Designing a nanobody against an SDR family oxidoreductase from Halocatena

The target is an oxidoreductase of the short-chain dehydrogenase/reductase (SDR) family from Halocatena, and the sequence used may be a single domain of it. The binder is a nanobody of 121 residues.

Target: MAHDAFGGIDILVNNAGGSFGEDGKVHTVDTSTWEKSLGANLTGPYLCSREVIPLMAEGGGGSIVHVSTANALTGIGATAYSAAKAGLYALSRMIAVHYGPHDIRSNVISLGTIMTEQRQERMNNPPTETHQELLDEYPLGRFGWPEEVADTVLFLASSRSSFVTGVEFPVDGGLTAGLSQQFHRPVSNVEETPHRRSR

Starting nanobody: QVQLVESGGGLVQAGDSLRLSCAASGLTIEFARMGWFRQAPGREREFVASISTGGNTTYGTDSVKGRFAISRDNAKNTMYLQMNSLKPEDTAVYYCAADVPVISLSLETYWGQGTQVTVSS

This is the structural model for those sequences.
């Protein structure tokens, strides 16, 4: 294993998987596509965690970060992908609770839209009303950057988060924090506390 | 740009001590598993010691264990290798290395340029 060079392992980032092309609606998803998506997005992280946990325990602890999706929380996107990614929440909690005595932490990050190089190429083709409608649902008014995800992973992987385990950590610009933005008007004017010496 | 710069090497006599330093820039060592490796002429690079993000230490061989001590100072962004009771067979170029999650969310290994340690009889 690549980590054997350092005589141990204390960080695992489960970022494998992806959405497969015929993943669609519940009644139309082919069972082979369903199984393939579960394999890549849930079974893979399980197998990696299974292999790493004894090594982390032997080395005095570790941190596992599972990469999931805001889609798993909201019914947006592909069926099999979202179901598999939601399974990571339970897997993570099982690890956190059962291996906490071995100083093994396990946490999930749930990503909104991240502007990877590939997605930048796709969205630099003609912008659509769909892009703006999606942006409007983000309280921060923008998509995330890979650097912002990496910073969160670094925090969860390091001793700076030593008391953080078993949590689902949204990295989604506020996407899943509320209902549609059309029903929640943001504060348009942020004013100083009125009257320092009045009244 | 990640840079790892080793220092503290030199020529010493058997039985002496040296303290190697690895100063990092472009990388915060608190987030990395840090390690020391060495390579003697005509031999393959070998693992000497590492320290996890949580501070747990690992040593490569029994001959190193007990004589060498790895440590880190996160405030100075610097890792150390205290080498005691040095022997001629410890003669090598010593490299520091870091293994850290990067933007692609994979672990990447960064290497320093090395510092020469020569132990004479």

The site includes an N-terminal helix carrying target F6, the following loop with D10, and a strand with I11. Nearby are a helix running from P146 to A157 and a loop bearing R160. Numbering is sequential along each chain and follows no antibody scheme.

All structures and binding effects here are computed estimates, and none has been checked by experiment. Each candidate is made from, and compared with, the best design so far, called the parent. Substitutions are always in the nanobody.

Candidate 1. P101F, in CDR3, sends computed binding sharply down. The proline lies against target I11 and L154, but with phenylalanine the complex cannot be modeled reliably. The large ring may not fit between these aliphatic side chains. The starting design remains the parent.

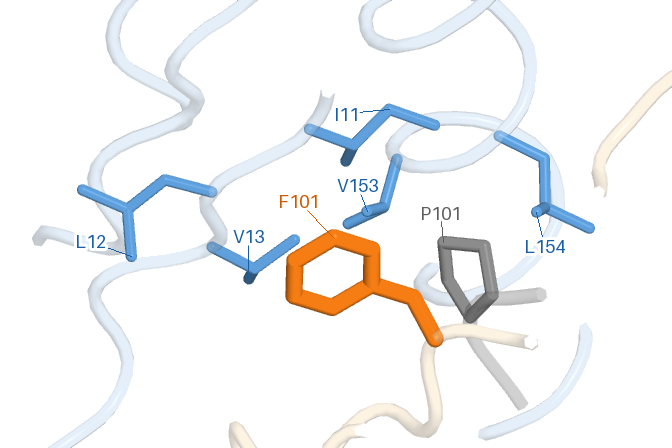
P101F near target I11, V13, V153 and L154, with the old side chain gray, the new one orange and target residues blue. Dashes in these pictures mark polar contacts in a single prediction; only those that persist from model to model count as bonds in the text.

Candidate 2. With R33E+S52G, computed binding goes far down. In the parent, CDR1 residue R33 rests against target F6 and G8 and forms a salt bridge with D10, which S52 of CDR2 also touches. No dependable arrangement emerges for the candidate. Glutamate would face a like charge and glycine would remove a supporting side chain, so either could be responsible.

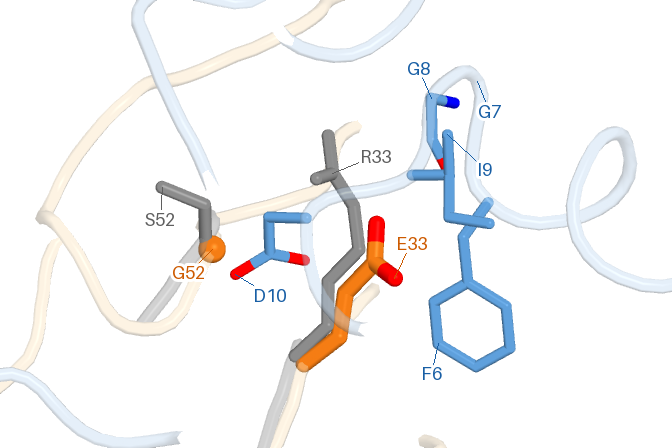
R33E+S52G, laid onto the parent's pose, near target F6, G8 and D10.

Candidate 3. E30D+D99L raises computed binding. The shorter acid at CDR1 position 30 keeps the salt bridge to target R160, though with less packing. In CDR3, D99 touches only target F6, whereas leucine also reaches A2 and H3, and a nonpolar side chain plausibly suits the aromatic ring better than a carboxylate does. Elsewhere, binder T53 gains a backbone hydrogen bond to target S159 and loses a hydrogen bond to D10, while binder N56 loses its bond to G59. The pair, whose effects are not separated, enters the parent.

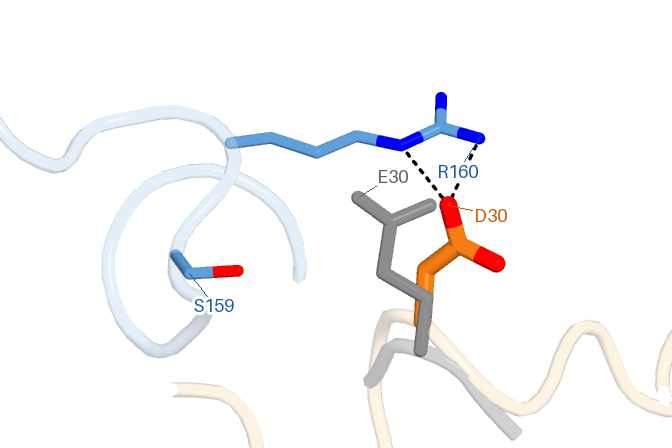
E30D beside target S159 and R160.

Candidate 4. G35V+I103V brings a large fall in computed binding. G35, in CDR1, only grazes target F6, while I103, in CDR3, covers P146 and E147. The candidate's placement is too uncertain to give new contacts. Valine might crowd F6 at the first position or reach less of the helix at the second.

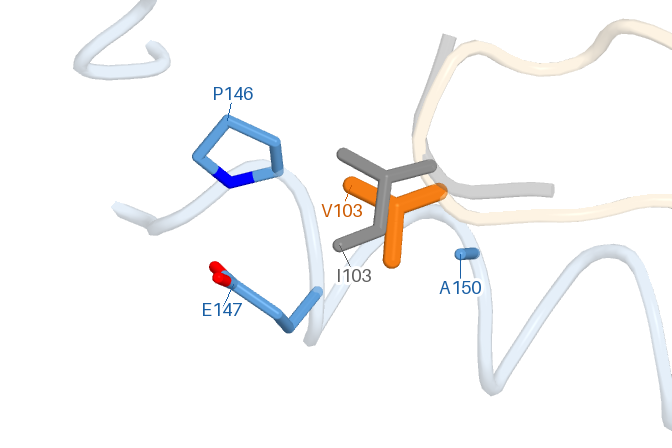
I103V near target P146, E147 and A150.

Candidate 5. Computed binding goes steeply down with G35Y+S52L. The parent has very small residues here, glycine at the edge of target F6 and serine against D10, and the enlarged version finds no convincing fit. Tyrosine could obstruct the space for F6, and leucine would put a bulky hydrocarbon beside a charged group. The parent is kept.

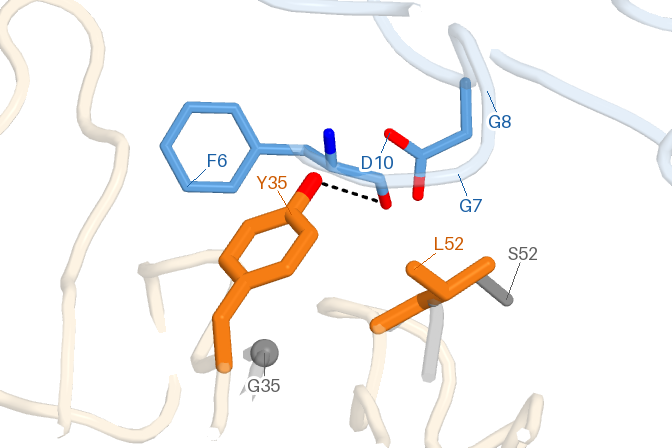
G35Y+S52L near target F6, G7, G8 and D10.

Candidate 6. For I103L+T109P, both in CDR3, computed binding drops heavily. Position 103 leaves target P146 and E147, instead touching V149 and making a backbone hydrogen bond to N15. Meanwhile binder L105 loses its hold on V149, A150 and V153. Proline at 109 still meets F6, as threonine does. The loop appears to shift, and the new hydrogen bond seems poor compensation for the lost nonpolar packing, but either substitution could cause that shift.

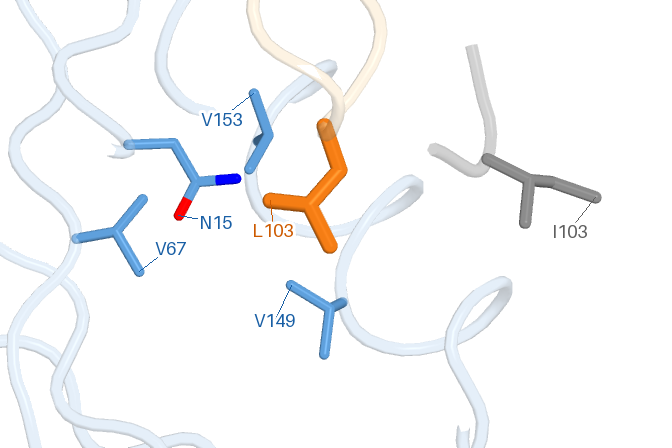
I103L near target N15, V67, V149 and V153, with the parent laid onto the new pose.

Candidate 7. V100A leaves computed binding about level. This CDR3 valine only brushes target L154, and alanine makes no lasting contact, which suggests that the side chain contributes little. With no gain, the parent stays as it is.

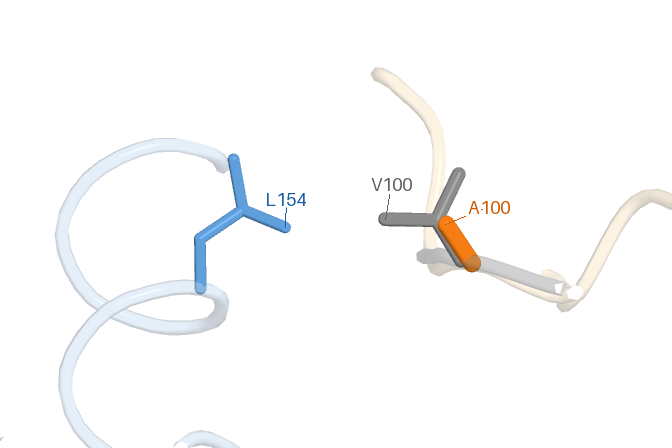
V100A near target L154.

Candidate 8. Under V100A+V102T, computed binding goes up. A100 again has no steady partner, and threonine at CDR3 position 102 skims target A150 just as valine does. The new contact is farther along the loop, where binder L107 settles against target I11. Since V100A alone is neutral, the gain probably depends on V102T, by itself or in combination, perhaps through a change in loop shape. Both substitutions are carried forward.

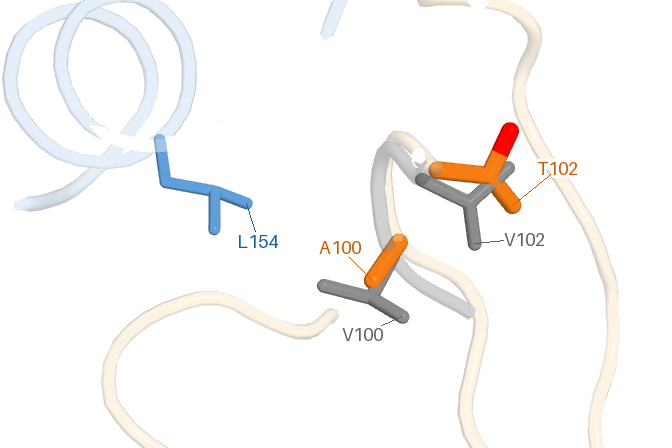
V100A+V102T, shown with target L154.

Candidate 9. N56Y, in CDR2, makes little difference to computed binding. Asparagine touches target G60 and hydrogen bonds to its backbone. Tyrosine lies across G59 and G60 and bonds to the backbone of E58. One backbone partner replaces another in what seems an even trade, and the parent retains asparagine.

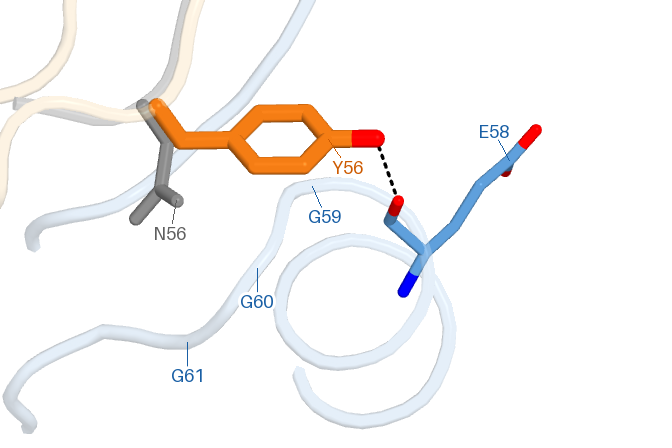
N56Y beside target E58, G59, G60 and G61.

Candidate 10. R33I+S50Y takes computed binding a long way down. Isoleucine cannot reproduce the salt bridge from R33 to target D10. In CDR2, S50 touches target F6 and hydrogen bonds to its backbone, and tyrosine would hold its hydroxyl much farther out. Either change could explain why the model fails to place this candidate with any certainty.

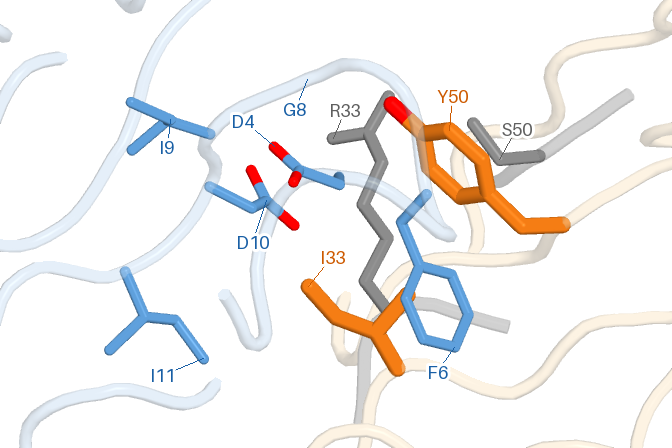
R33I+S50Y near target F6, G8, D10 and I11.

Candidate 11. A large drop in computed binding follows R33Y+I103L. The parent's R33 contacts with target F6, G8 and D10, and its I103 contacts with P146 and E147, cannot be compared with new ones because the modeled complex is unreliable. Tyrosine lacks the charge that complements D10, but I103L also appears in candidate 6, so the loss cannot be assigned to position 33 alone.

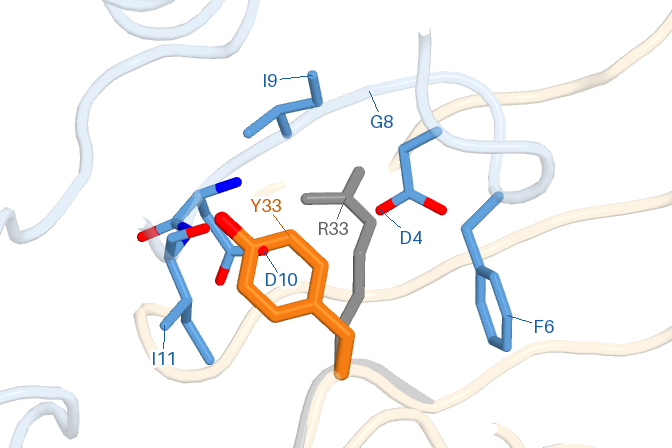
R33Y, laid onto the parent's pose, near target F6, G8 and D10.

Candidate 12. With F31Y+I103A, computed binding goes down. Tyrosine at CDR1 position 31 keeps the phenylalanine's contacts with target L154, S158 and R160, and binder N56 regains its hydrogen bond to the G59 backbone. Alanine at 103, however, only just reaches P146 and A150, where isoleucine sits firmly on P146 and E147. This thinner packing is the likelier cause, although neither change is tried alone. The parent stands.

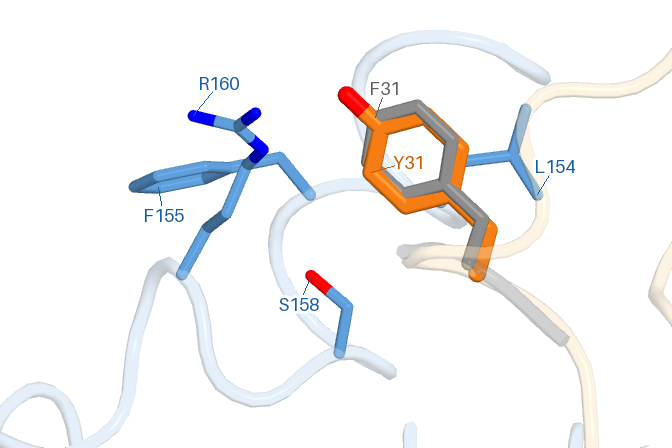
F31Y beside target L154, F155, S158 and R160.

Candidate 13. A97V+L105F, both in CDR3, lowers computed binding greatly. A97 adjoins target F6, and L105 nestles among N15, V149, A150 and V153. The candidate has no well-defined position on the target. Both substitutions preserve nonpolar character while adding volume, so overfilling one or both spaces is a reasonable explanation.

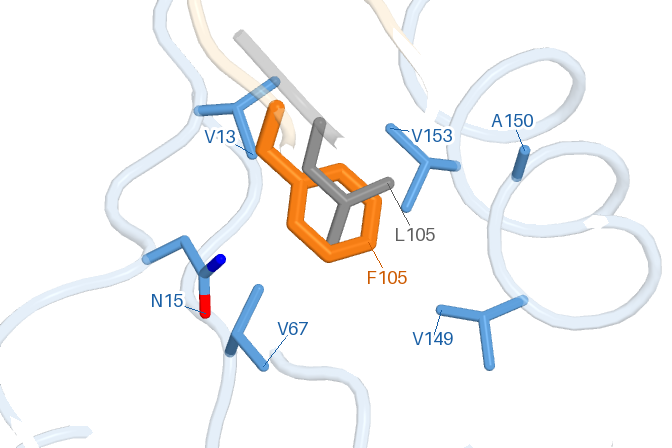
L105F near target N15, V149, A150 and V153.

Candidate 14. Computed binding goes up with P101V+T109I. Valine gives up the proline's close packing against target I11 and L154 for light contact with I11, V13, V153 and L154. Isoleucine at 109 keeps F6 and adds A2. Binder L99 also makes contact with target H3, while D30 loses packing against R160. More nonpolar surface around the N-terminal helix may help, as may a loop freed from proline's constraint. The two substitutions pass together into the parent.

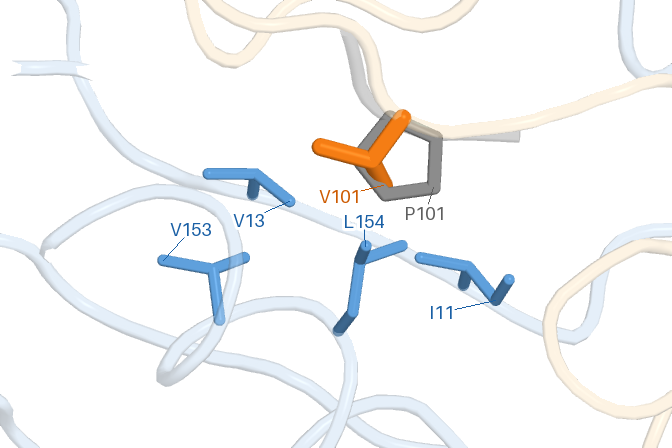
P101V among target I11, V13, V153 and L154.

Candidate 15. R33H on its own drives computed binding far down. Histidine still touches target F6, and it both contacts and hydrogen bonds to D10, but the salt bridge and the G8 contact disappear. This single change suggests that a short, mostly neutral side chain cannot replace arginine's charge and reach. That reading also fits the candidates with glutamate, isoleucine or tyrosine here, and R33 is retained.

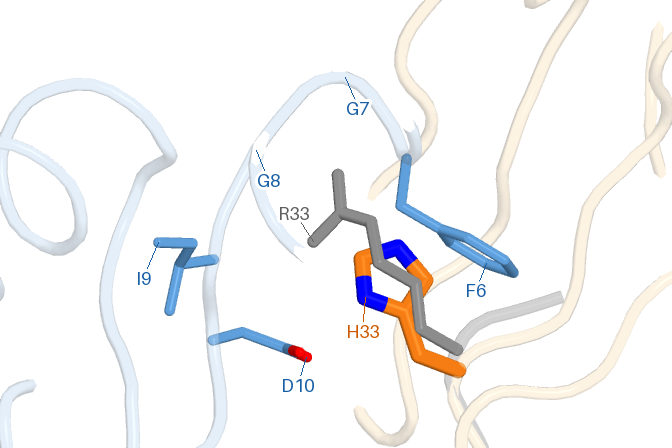
R33H beside target F6, G8 and D10.

Candidate 16. F31E on its own moves computed binding up. Phenylalanine lies against target L154, S158 and R160. Glutamate keeps the L154 contact and forms a salt bridge with R160, while binder D30 loses its own. Binder T53 also gains contact with I11 and a hydrogen bond to the A157 backbone. Position 31 may be the better place from which to pair with R160, and the smaller side chain may let CDR2 sit closer. This candidate becomes the parent.

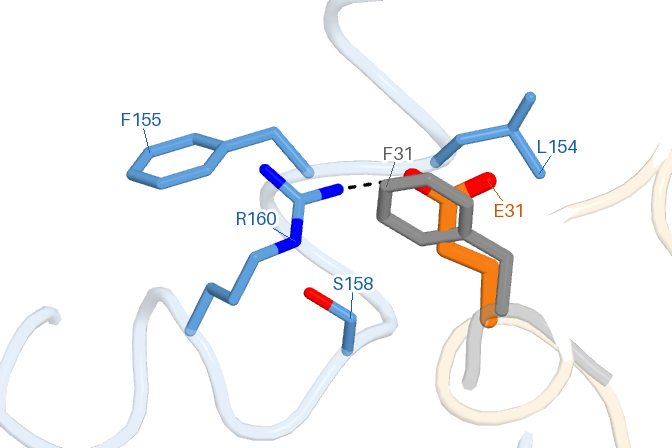
F31E beside target L154, S158 and R160.

Candidate 17. G35K+L105S cuts computed binding severely. Lysine puts a long, charged chain where glycine just meets target F6, and serine removes most of the side chain that lies among N15, V149, A150 and V153. The modeled arrangement is too doubtful to show what follows, but both changes bring polar groups to largely nonpolar surroundings.

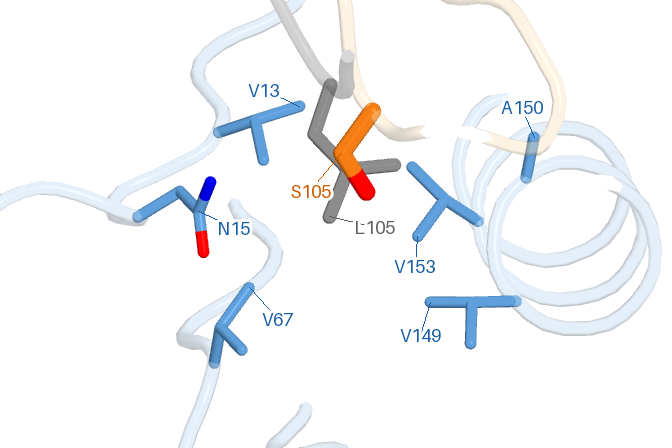
L105S, laid onto the parent's pose, near target N15, V149, A150 and V153.

Candidate 18. With T53R+I103N, computed binding goes down by a wide margin. In this parent, CDR2 residue T53 hydrogen bonds to target D10 through both backbone and side chain, touches I11 and bonds to the A157 backbone. Arginine keeps the backbone bond and the I11 contact and forms a salt bridge with D10, but loses A157. Asparagine at 103 retains E147 but loses P146. The added ion pair does not appear to offset these losses, and the candidate is set aside.

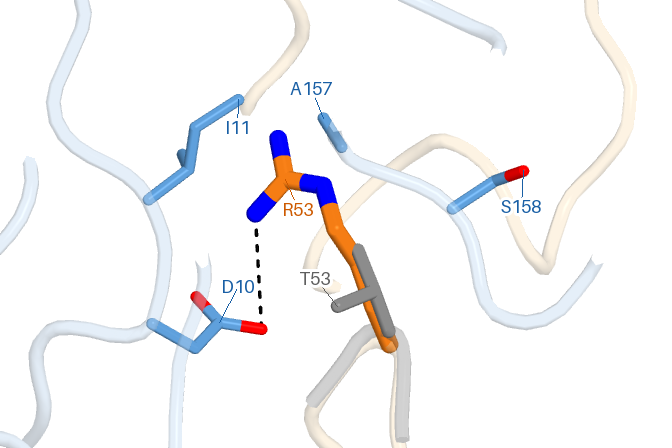
T53R beside target D10, I11, A157 and S158.

The best design overall is candidate 16, which carries E30D+F31E+D99L+V100A+P101V+V102T+T109I. Its computed binding is far above that of the starting nanobody, and its interface is predicted with confidence.

Final nanobody: QVQLVESGGGLVQAGDSLRLSCAASGLTIDEARMGWFRQAPGREREFVASISTGGNTTYGTDSVKGRFAISRDNAKNTMYLQMNSLKPEDTAVYYCAALAVTISLSLEIYWGQGTQVTVSS

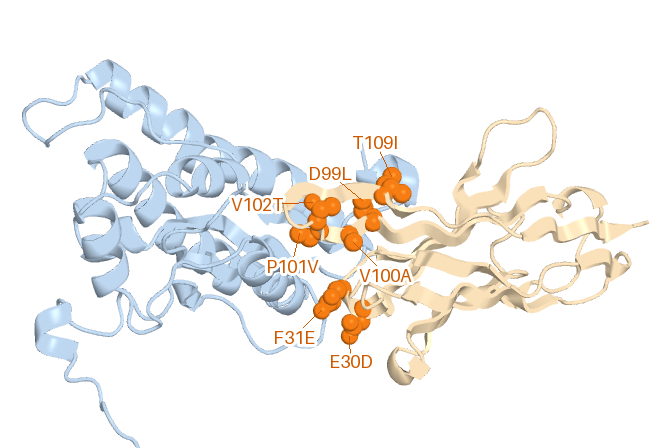
The whole final complex, with the target pale blue, the nanobody pale orange and the side chains that differ from the start as orange spheres.

The predictions favor a binder that surrounds target F6 with mostly nonpolar side chains: framework F37 and F47, and A97, L99 and I109 in CDR3. Binder S50 adds a hydrogen bond to the F6 backbone. Glycine appears preferable at 35, although every larger residue there comes with a second substitution.

Two target charges call for complementary partners. D10 is best served by arginine at binder position 33, supported by the small, polar S52 and T53, and R160 is well matched by glutamate at 31. Along the target's P146 to L154 helix and adjacent strand, the models favor medium-sized aliphatic residues in CDR3: V101 against V153, I103 against P146 and E147, L105 against V149, A150 and V153, and L107 against I11. Positions 56 and 100 tolerate the changes tried, and threonine at 102 seems to help indirectly.

The clearest things to avoid, by these predictions, are replacing R33 and placing a large aromatic ring at 101. On the weaker evidence of paired substitutions, it is also best to preserve I103 and L105 and to avoid adding bulk at 35, 50, 52, 53 or 97.